# Interface mutations in a nanobody designed against YukD

The target is the bacterial protein YukD.

Target sequence: MEDSEKVIVNFVNENNGKRHELEIPLNITAKALVTALNKAYNLQIDEANENECYMACEQPIAFLKGNRVLEDFGVRNGSTIIFGRK

Starting nanobody, numbered sequentially rather than by an antibody scheme: EVQLVESGGGLVQPGGSLRLSCAASGFSLGFQYIIGWVRRAPGKGEELVARIFPKPGITSYADSVKGRFTISADISKNTAYLQMNSLRVEDTAVYYCARTKFMDGWIVDDVDYWGQGTLVTVSS

A model of the two together, with the target as the first chain:
């Protein structure tokens, strides 16, 4: 619990235009992040559907999905995580 | 039955620190619920101070407390905490622990359970 490195990111829901500043741990998988945000913001993502269970990221440009940890994608302070972009 | 019990309030000088606790019963932290701290000061409305989705540890803070307050949770003890550092007179308030399902639903109507509150007084 106390040993997780956390970073400050912006979460953007393009379907409703809202932005949220969050602190998130880097030692969780992309899938864990996507499923947590799905619950926390009631996004209605079908988590069993691999074609839906992802989010876009900027800085770096990436698609956050699957079992790699966020640190390995290069997520960092100032990253933007985006729901609702194709 | 769901209960949230706050503790740790008290009188402290400006610049001091306090740690608030919120012991939860009747549900488990980290499964589907968001825990937050809301404060109410005399003559002011309610202010959402901090919130946590305990698993996987996603947090957010009001601008007024960023860098000074830290929210955390110990899932094994079913307890959330608010570490308050560099306290100021304007932090004086009753602090309530609150539960909701969603991070973006911290309007008063979206809170389904409140604690009884713990008073924090910051004064010389």
């Amino acid at each position: 619990m106390e040993d997780s490195e956390k970073v400050i990111v912006n979460f953007v829901n393009e379907n409703n235009g809202k932005r949220h500043e969050l602190e998130i741990p880097l030692n969780i998988t992309a899938k864990a992040l996507v499923t947590a945000l799905n619950k926390a913001y009631n996004l209605q993502i079908d988590e069993a559907n691999e074609n839906e269970c992802y989010m876009a990221c900027e800085q770096p440009i990436a698609f956050l999905k699957g079992n790699r940890v966020l640190e390995d994608f290069g997520v960092r302070n100032g990253s933007t995580i985006i729901f609702g972009r194709k | 039955e769901v209960q949230l019990v706050e503790s740790g309030g008290g009188l402290v000088q400006p610049g001091g620190s306090l740690r608030l606790s919120c012991a939860a019963s009747g549900f488990s932290l980290g499964f589907q619920y968001i825990i937050g701290w809301v404060r109410r000061a005399p003559g002011k409305g309610e202010e959402l101070v901090a919130r946590i989705f305990p698993k996987p540890g996603i947090t957010s803070y009001a601008d007024s407390v960023k860098g000074r307050f830290t929210i955390s949770a110990d899932i094994s003890k079913n307890t959330a905490y608010l570490q308050m550092n560099s306290l100021r007179v304007e932090d004086t308030a009753v602090y309530y622990c609150a539960r909701t399902k969603f991070m973006d639903g911290w309007i008063v109507d979206d809170v389904d359970y409140w604690g009884q509150g713990t008073l924090v007084t910051v004064s010389s």

All structures and changes in binding described here are computed, not measured.

## 1. Q32D

Binder Q32, in CDR1, has no stable contact with the target. In short, Q32D is predicted to leave binding unchanged. The aspartate forms a salt bridge with target K39, which may only repay the cost of desolvating both charges. The starting design remains the parent, the best design so far.

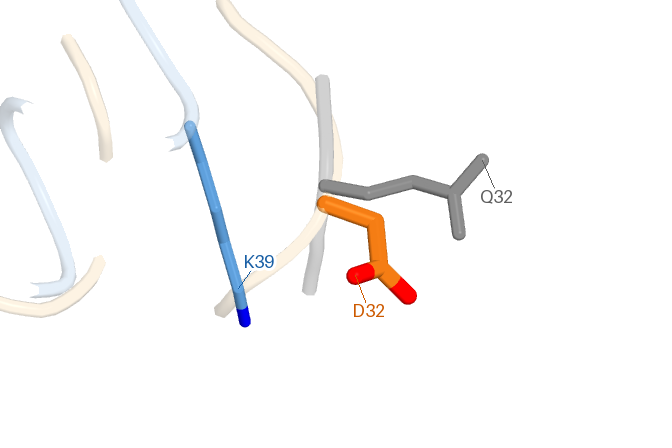
Q32D beside target K39, with the old side chain gray, the new one orange and target residues blue. These views use one predicted model apiece and draw its polar contacts as dashes; the discussion ignores those that don't recur across predictions.

## 2. P56Y

Binder P56, in CDR2, rests against target I28 and A36. The computed call for P56Y is that binding goes up. The tyrosine lies against target A32 and A36, and binder Q32 gains contact with target K39. The broad ring probably covers these small helical side chains better than proline does. This variant becomes the parent.

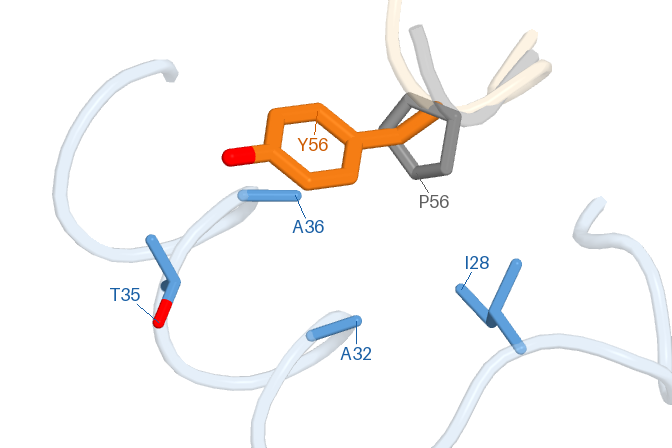
P56Y with target I28, A32, T35 and A36.

## 3. Y56N

Y56N replaces the binder ring covering target A32 and A36. The mutation is predicted to be highly detrimental to binding. No reliable bound pose emerges, plausibly because a short, polar amide is a poor cover for alanine methyl groups. Y56 stays.

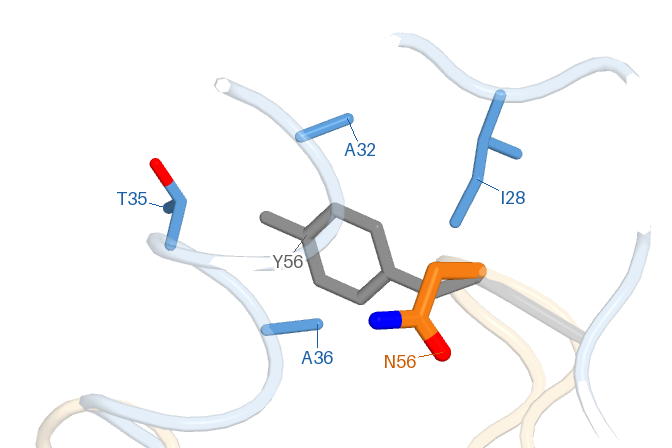
Y56N superimposed on the parent's pose, near target I28, A32, T35 and A36.

## 4. I107S

Binder I107, in CDR3, makes no persistent target contact. Set against the parent, the I107S variant is a much stronger predicted binder. Serine makes no lasting contact either, and binder Q32 loses its contact with target K39, so the contacts do not explain the gain. I107S is carried forward.

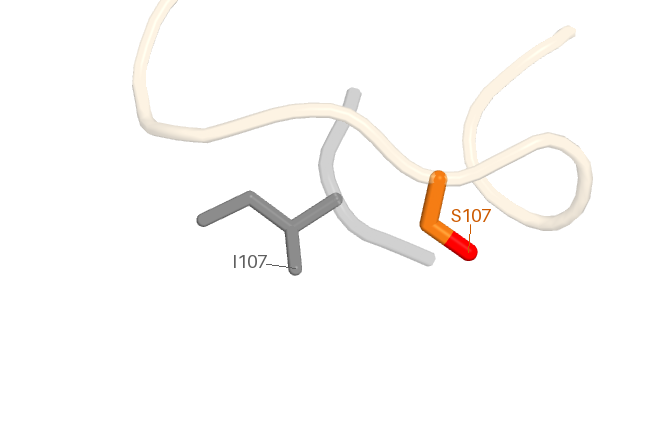
I107S, with no target residue near enough to draw.

## 5. F53Y

Binder F53, in CDR2, sits against A36, K39 and A40 on the target helix. If F53Y is made, the nanobody is expected to bind far worse. The tyrosine keeps both alanine contacts but loses K39. Binder S60 gains a hydrogen bond to the target E21 backbone, while binder D104 loses a salt bridge to target K18. Accommodating the hydroxyl may shift the whole interface. F53 is retained.

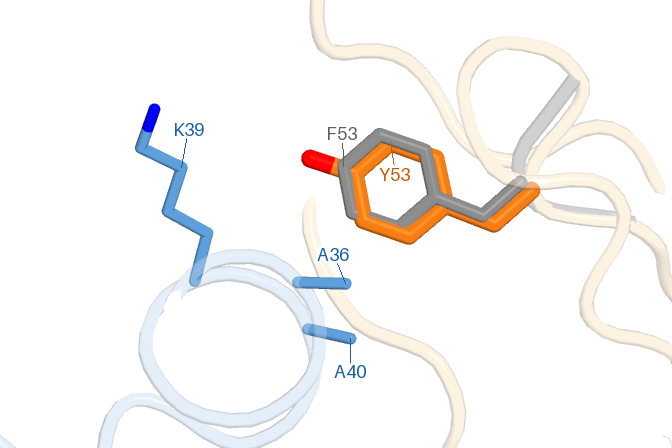
F53Y with target A36, K39 and A40.

## 6. F53I and I58L

In CDR2, binder F53 contacts target A36, K39 and A40, while I58 meets L22 and I24 on a target strand. Together, F53I and I58L appear to leave predicted affinity far lower. The variant cannot be placed confidently on the target. Both replacements are hydrophobic, suggesting that shape also matters, but neither can be blamed individually. The parent is unchanged.

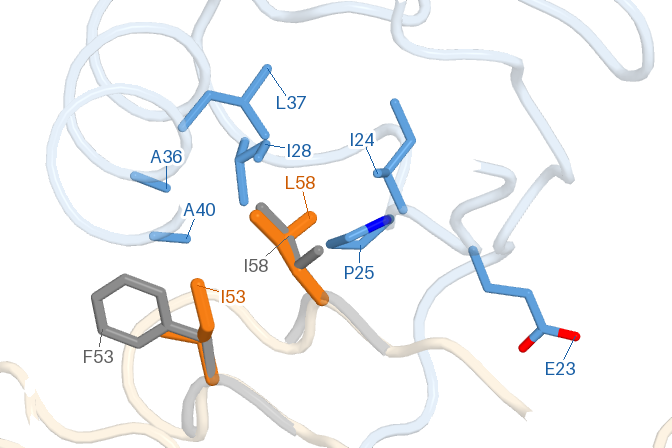
F53I and I58L overlaid on the parent's pose, with target residues including I24, A36, L37 and A40.

## 7. Y56D

Y56D puts a carboxylate where the binder's tyrosine meets target A32 and A36. In brief, predicted binding is much worse. As with asparagine, no dependable pose results. Losing the ring and bringing a charge to a nonpolar patch are both likely costs, and the mutation is dropped.

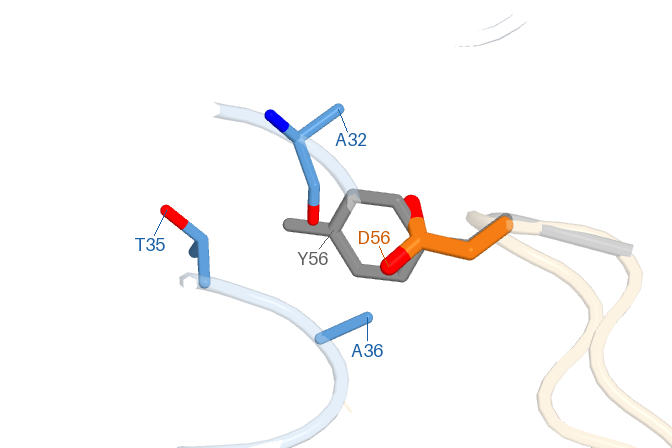
Y56D placed on the parent's pose, beside target A32, T35 and A36.

## 8. K101L

Binder K101, in CDR3, has a backbone hydrogen bond with target K39. The call for K101L is that modelled binding falls sharply. Leucine lacks that bond and only grazes target K39 and A40. Lysine may help hold the loop in a bonding geometry, and it is kept.

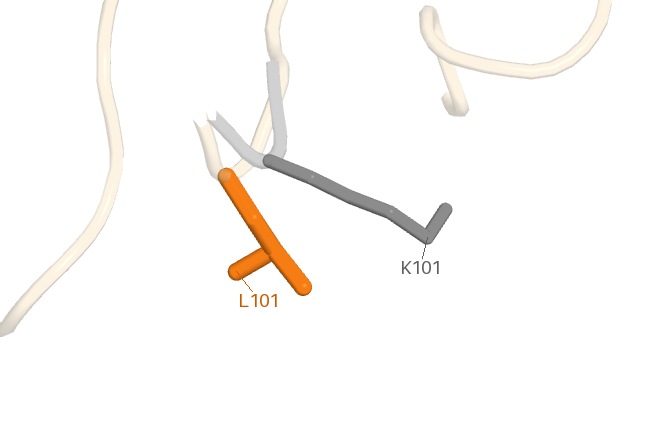
K101L, with no target residue within drawing range.

## 9. G57Y and M103I

Binder G57, in CDR2, makes a backbone hydrogen bond to target K6. Binder M103, in CDR3, bonds backbone to backbone with target A40 and contacts A40 and Y41. Applied together, G57Y and M103I are predicted to harm binding severely. All these interactions survive, and Y57 adds packing against K6, so the contacts neither explain the loss nor single out a mutation. Both are dropped.

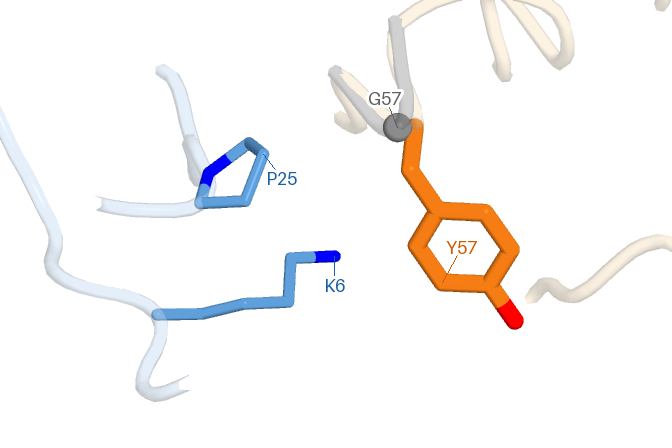
G57Y with target K6 and P25.

## 10. F31G and G105D

Neither binder F31, in CDR1, nor G105, in CDR3, touches the target consistently. Compared with the parent, the variant carrying F31G and G105D is modelled as a stronger binder. G31 gains no contact, whereas D105 lies against target K18 and forms a salt bridge with it. That charge pairing is a plausible cause, although the two mutations are not tested separately. Both pass into the new parent.

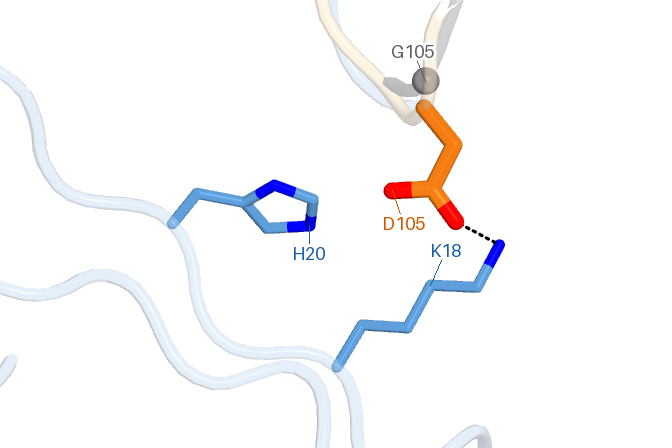
G105D with target K18 and H20.

## 11. I58Y

Binder I58 nestles against target L22 and I24. With I58Y, the nanobody is expected to bind much more weakly. No trustworthy pose is obtained, perhaps because this hydrophobic site cannot fit a long ring with a polar tip. I58 stays.

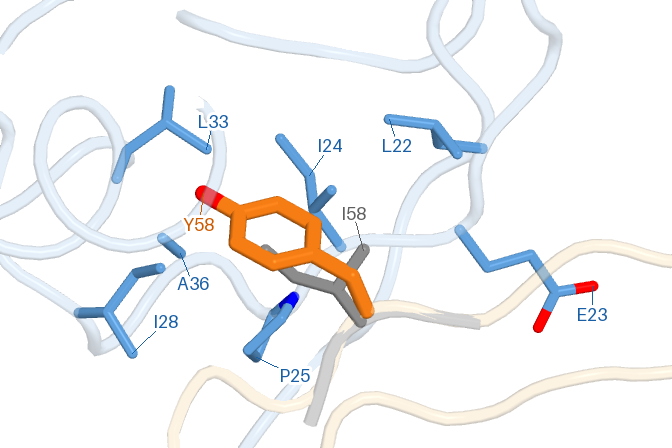
I58Y superimposed on the parent's pose, among target residues including L22, I24, I28 and L33.

## 12. F53Y and G57W

Binder F53 lies on target A36, K39 and A40, and G57 has its backbone hydrogen bond to target K6. Combining F53Y and G57W seems to leave computed affinity lower. Here Y53 keeps all three contacts, while W57 trades the K6 bond for contact with target P25. The lost bond may matter, but F53Y alone is already unfavorable in an earlier parent, so the tryptophan's role is unclear. Neither mutation is kept.

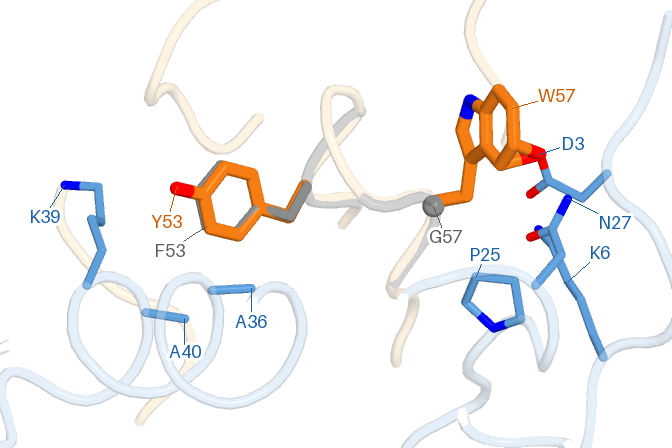
F53Y and G57W with target residues including K6, P25, A36, K39 and A40.

## 13. Y56K

Y56K swaps the binder ring on target A32 and A36 for a flexible, positively charged chain. The prediction, in short, is far worse binding. The bound pose is again uncertain. With an amide and both charges faring alike, loss of the ring's packing surface is the likeliest shared cause. The parent keeps Y56.

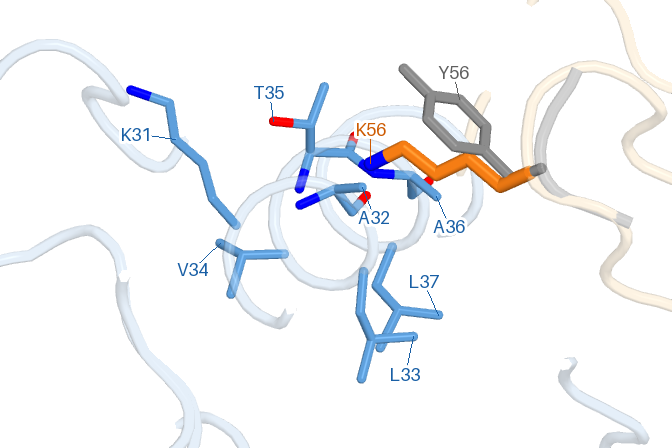
Y56K overlaid on the parent's pose, along target K31 to L37.

## 14. F102R

Binder F102, in CDR3, contacts target A40 and N42. For F102R, the computed call is that binding stays flat. Arginine retains only A40, and binder D104 and D105 both lose their interactions with target K18. The contacts do not show why these losses cost so little, which argues against treating the K18 bridges as essential. The parent stands.

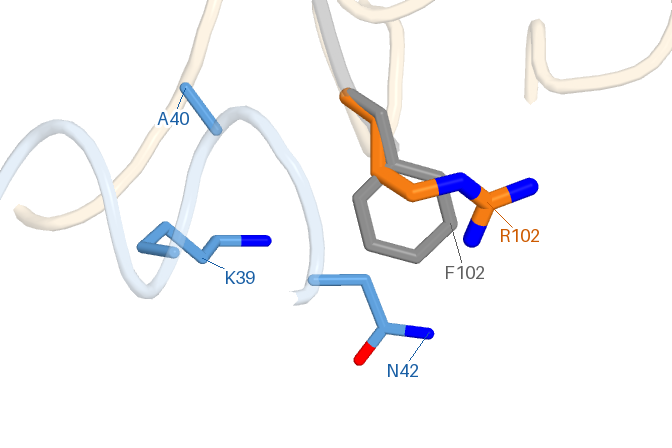
F102R with target K39, A40 and N42.

## 15. D105E

Binder D105 both leans on target K18 and pairs with its charge. In this parent, D105E is predicted to be neutral for binding. Glutamate keeps the salt bridge without the packing, and binder D104 loses its own bridge to K18. One acidic partner may be enough for this lysine. D105 is retained.

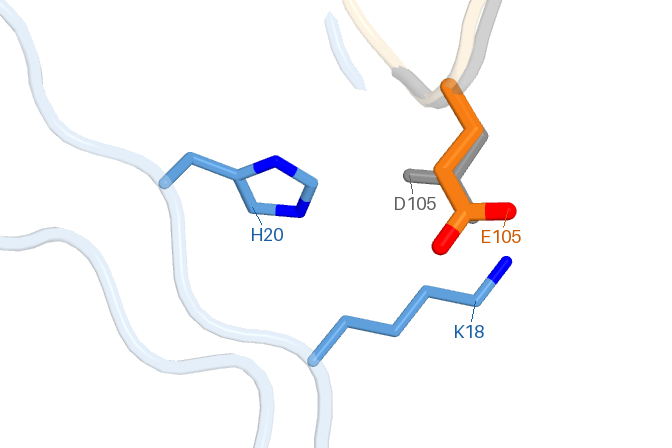
D105E with target K18 and H20.

## 16. S28T and V108A

Binder S28, in CDR1, and V108, in CDR3, have no sustained target contacts. Set against the parent, the variant with S28T and V108A is predicted to be an equivalent binder. Neither new residue engages the target steadily, which probably accounts for the result. Neither is carried forward.

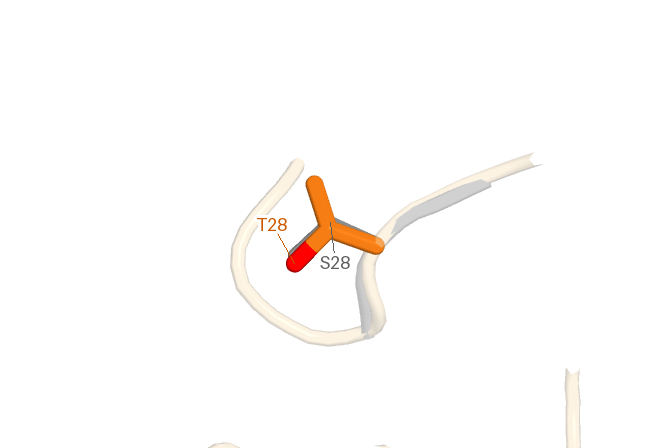
S28T, with no target residue close enough to show.

## The final design and what the predictions favor

The best design overall is variant 10, which carries F31G, P56Y, G105D and I107S. Its interface is confidently modelled, and its predicted binding is far better than that of the starting nanobody.

Final sequence: EVQLVESGGGLVQPGGSLRLSCAASGFSLGGQYIIGWVRRAPGKGEELVARIFPKYGITSYADSVKGRFTISADISKNTAYLQMNSLRVEDTAVYYCARTKFMDDWSVDDVDYWGQGTLVTVSS

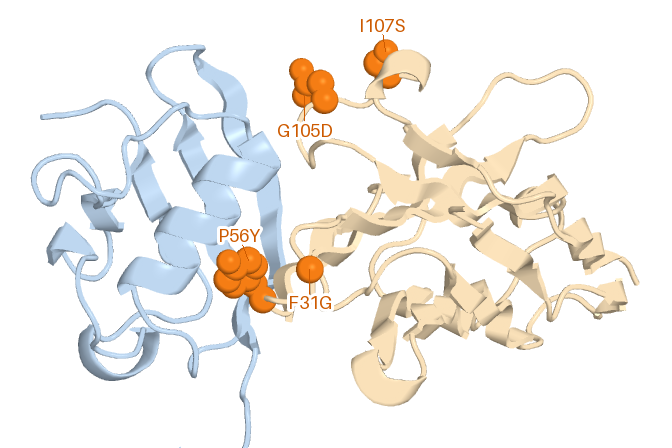
The final complex, with YukD pale blue, the nanobody pale orange and side chains that differ from the start as orange spheres.

The predictions favor closely fitted hydrophobic side chains in CDR2: phenylalanine at 53 against target A36, K39 and A40, tyrosine at 56 over target A32 and A36, and isoleucine at 58 against target L22 and I24. Around them, binder G57, T59, K101 and M103 make backbone hydrogen bonds with target K6, E23, K39 and A40, respectively, and framework K66 pairs with target E21.

In CDR3, serine is strongly preferred to isoleucine at 107, despite making no stable contact. Either acid suits position 105 opposite target K18, although that bridge appears dispensable in one variant, and 102 tolerates arginine.

The predictions disfavor asparagine, aspartate or lysine at 56, tyrosine at 53 or 58, and leucine at 101. Large aromatics at 57, F53I, I58L and M103I also warrant caution, although each appears only alongside a second mutation.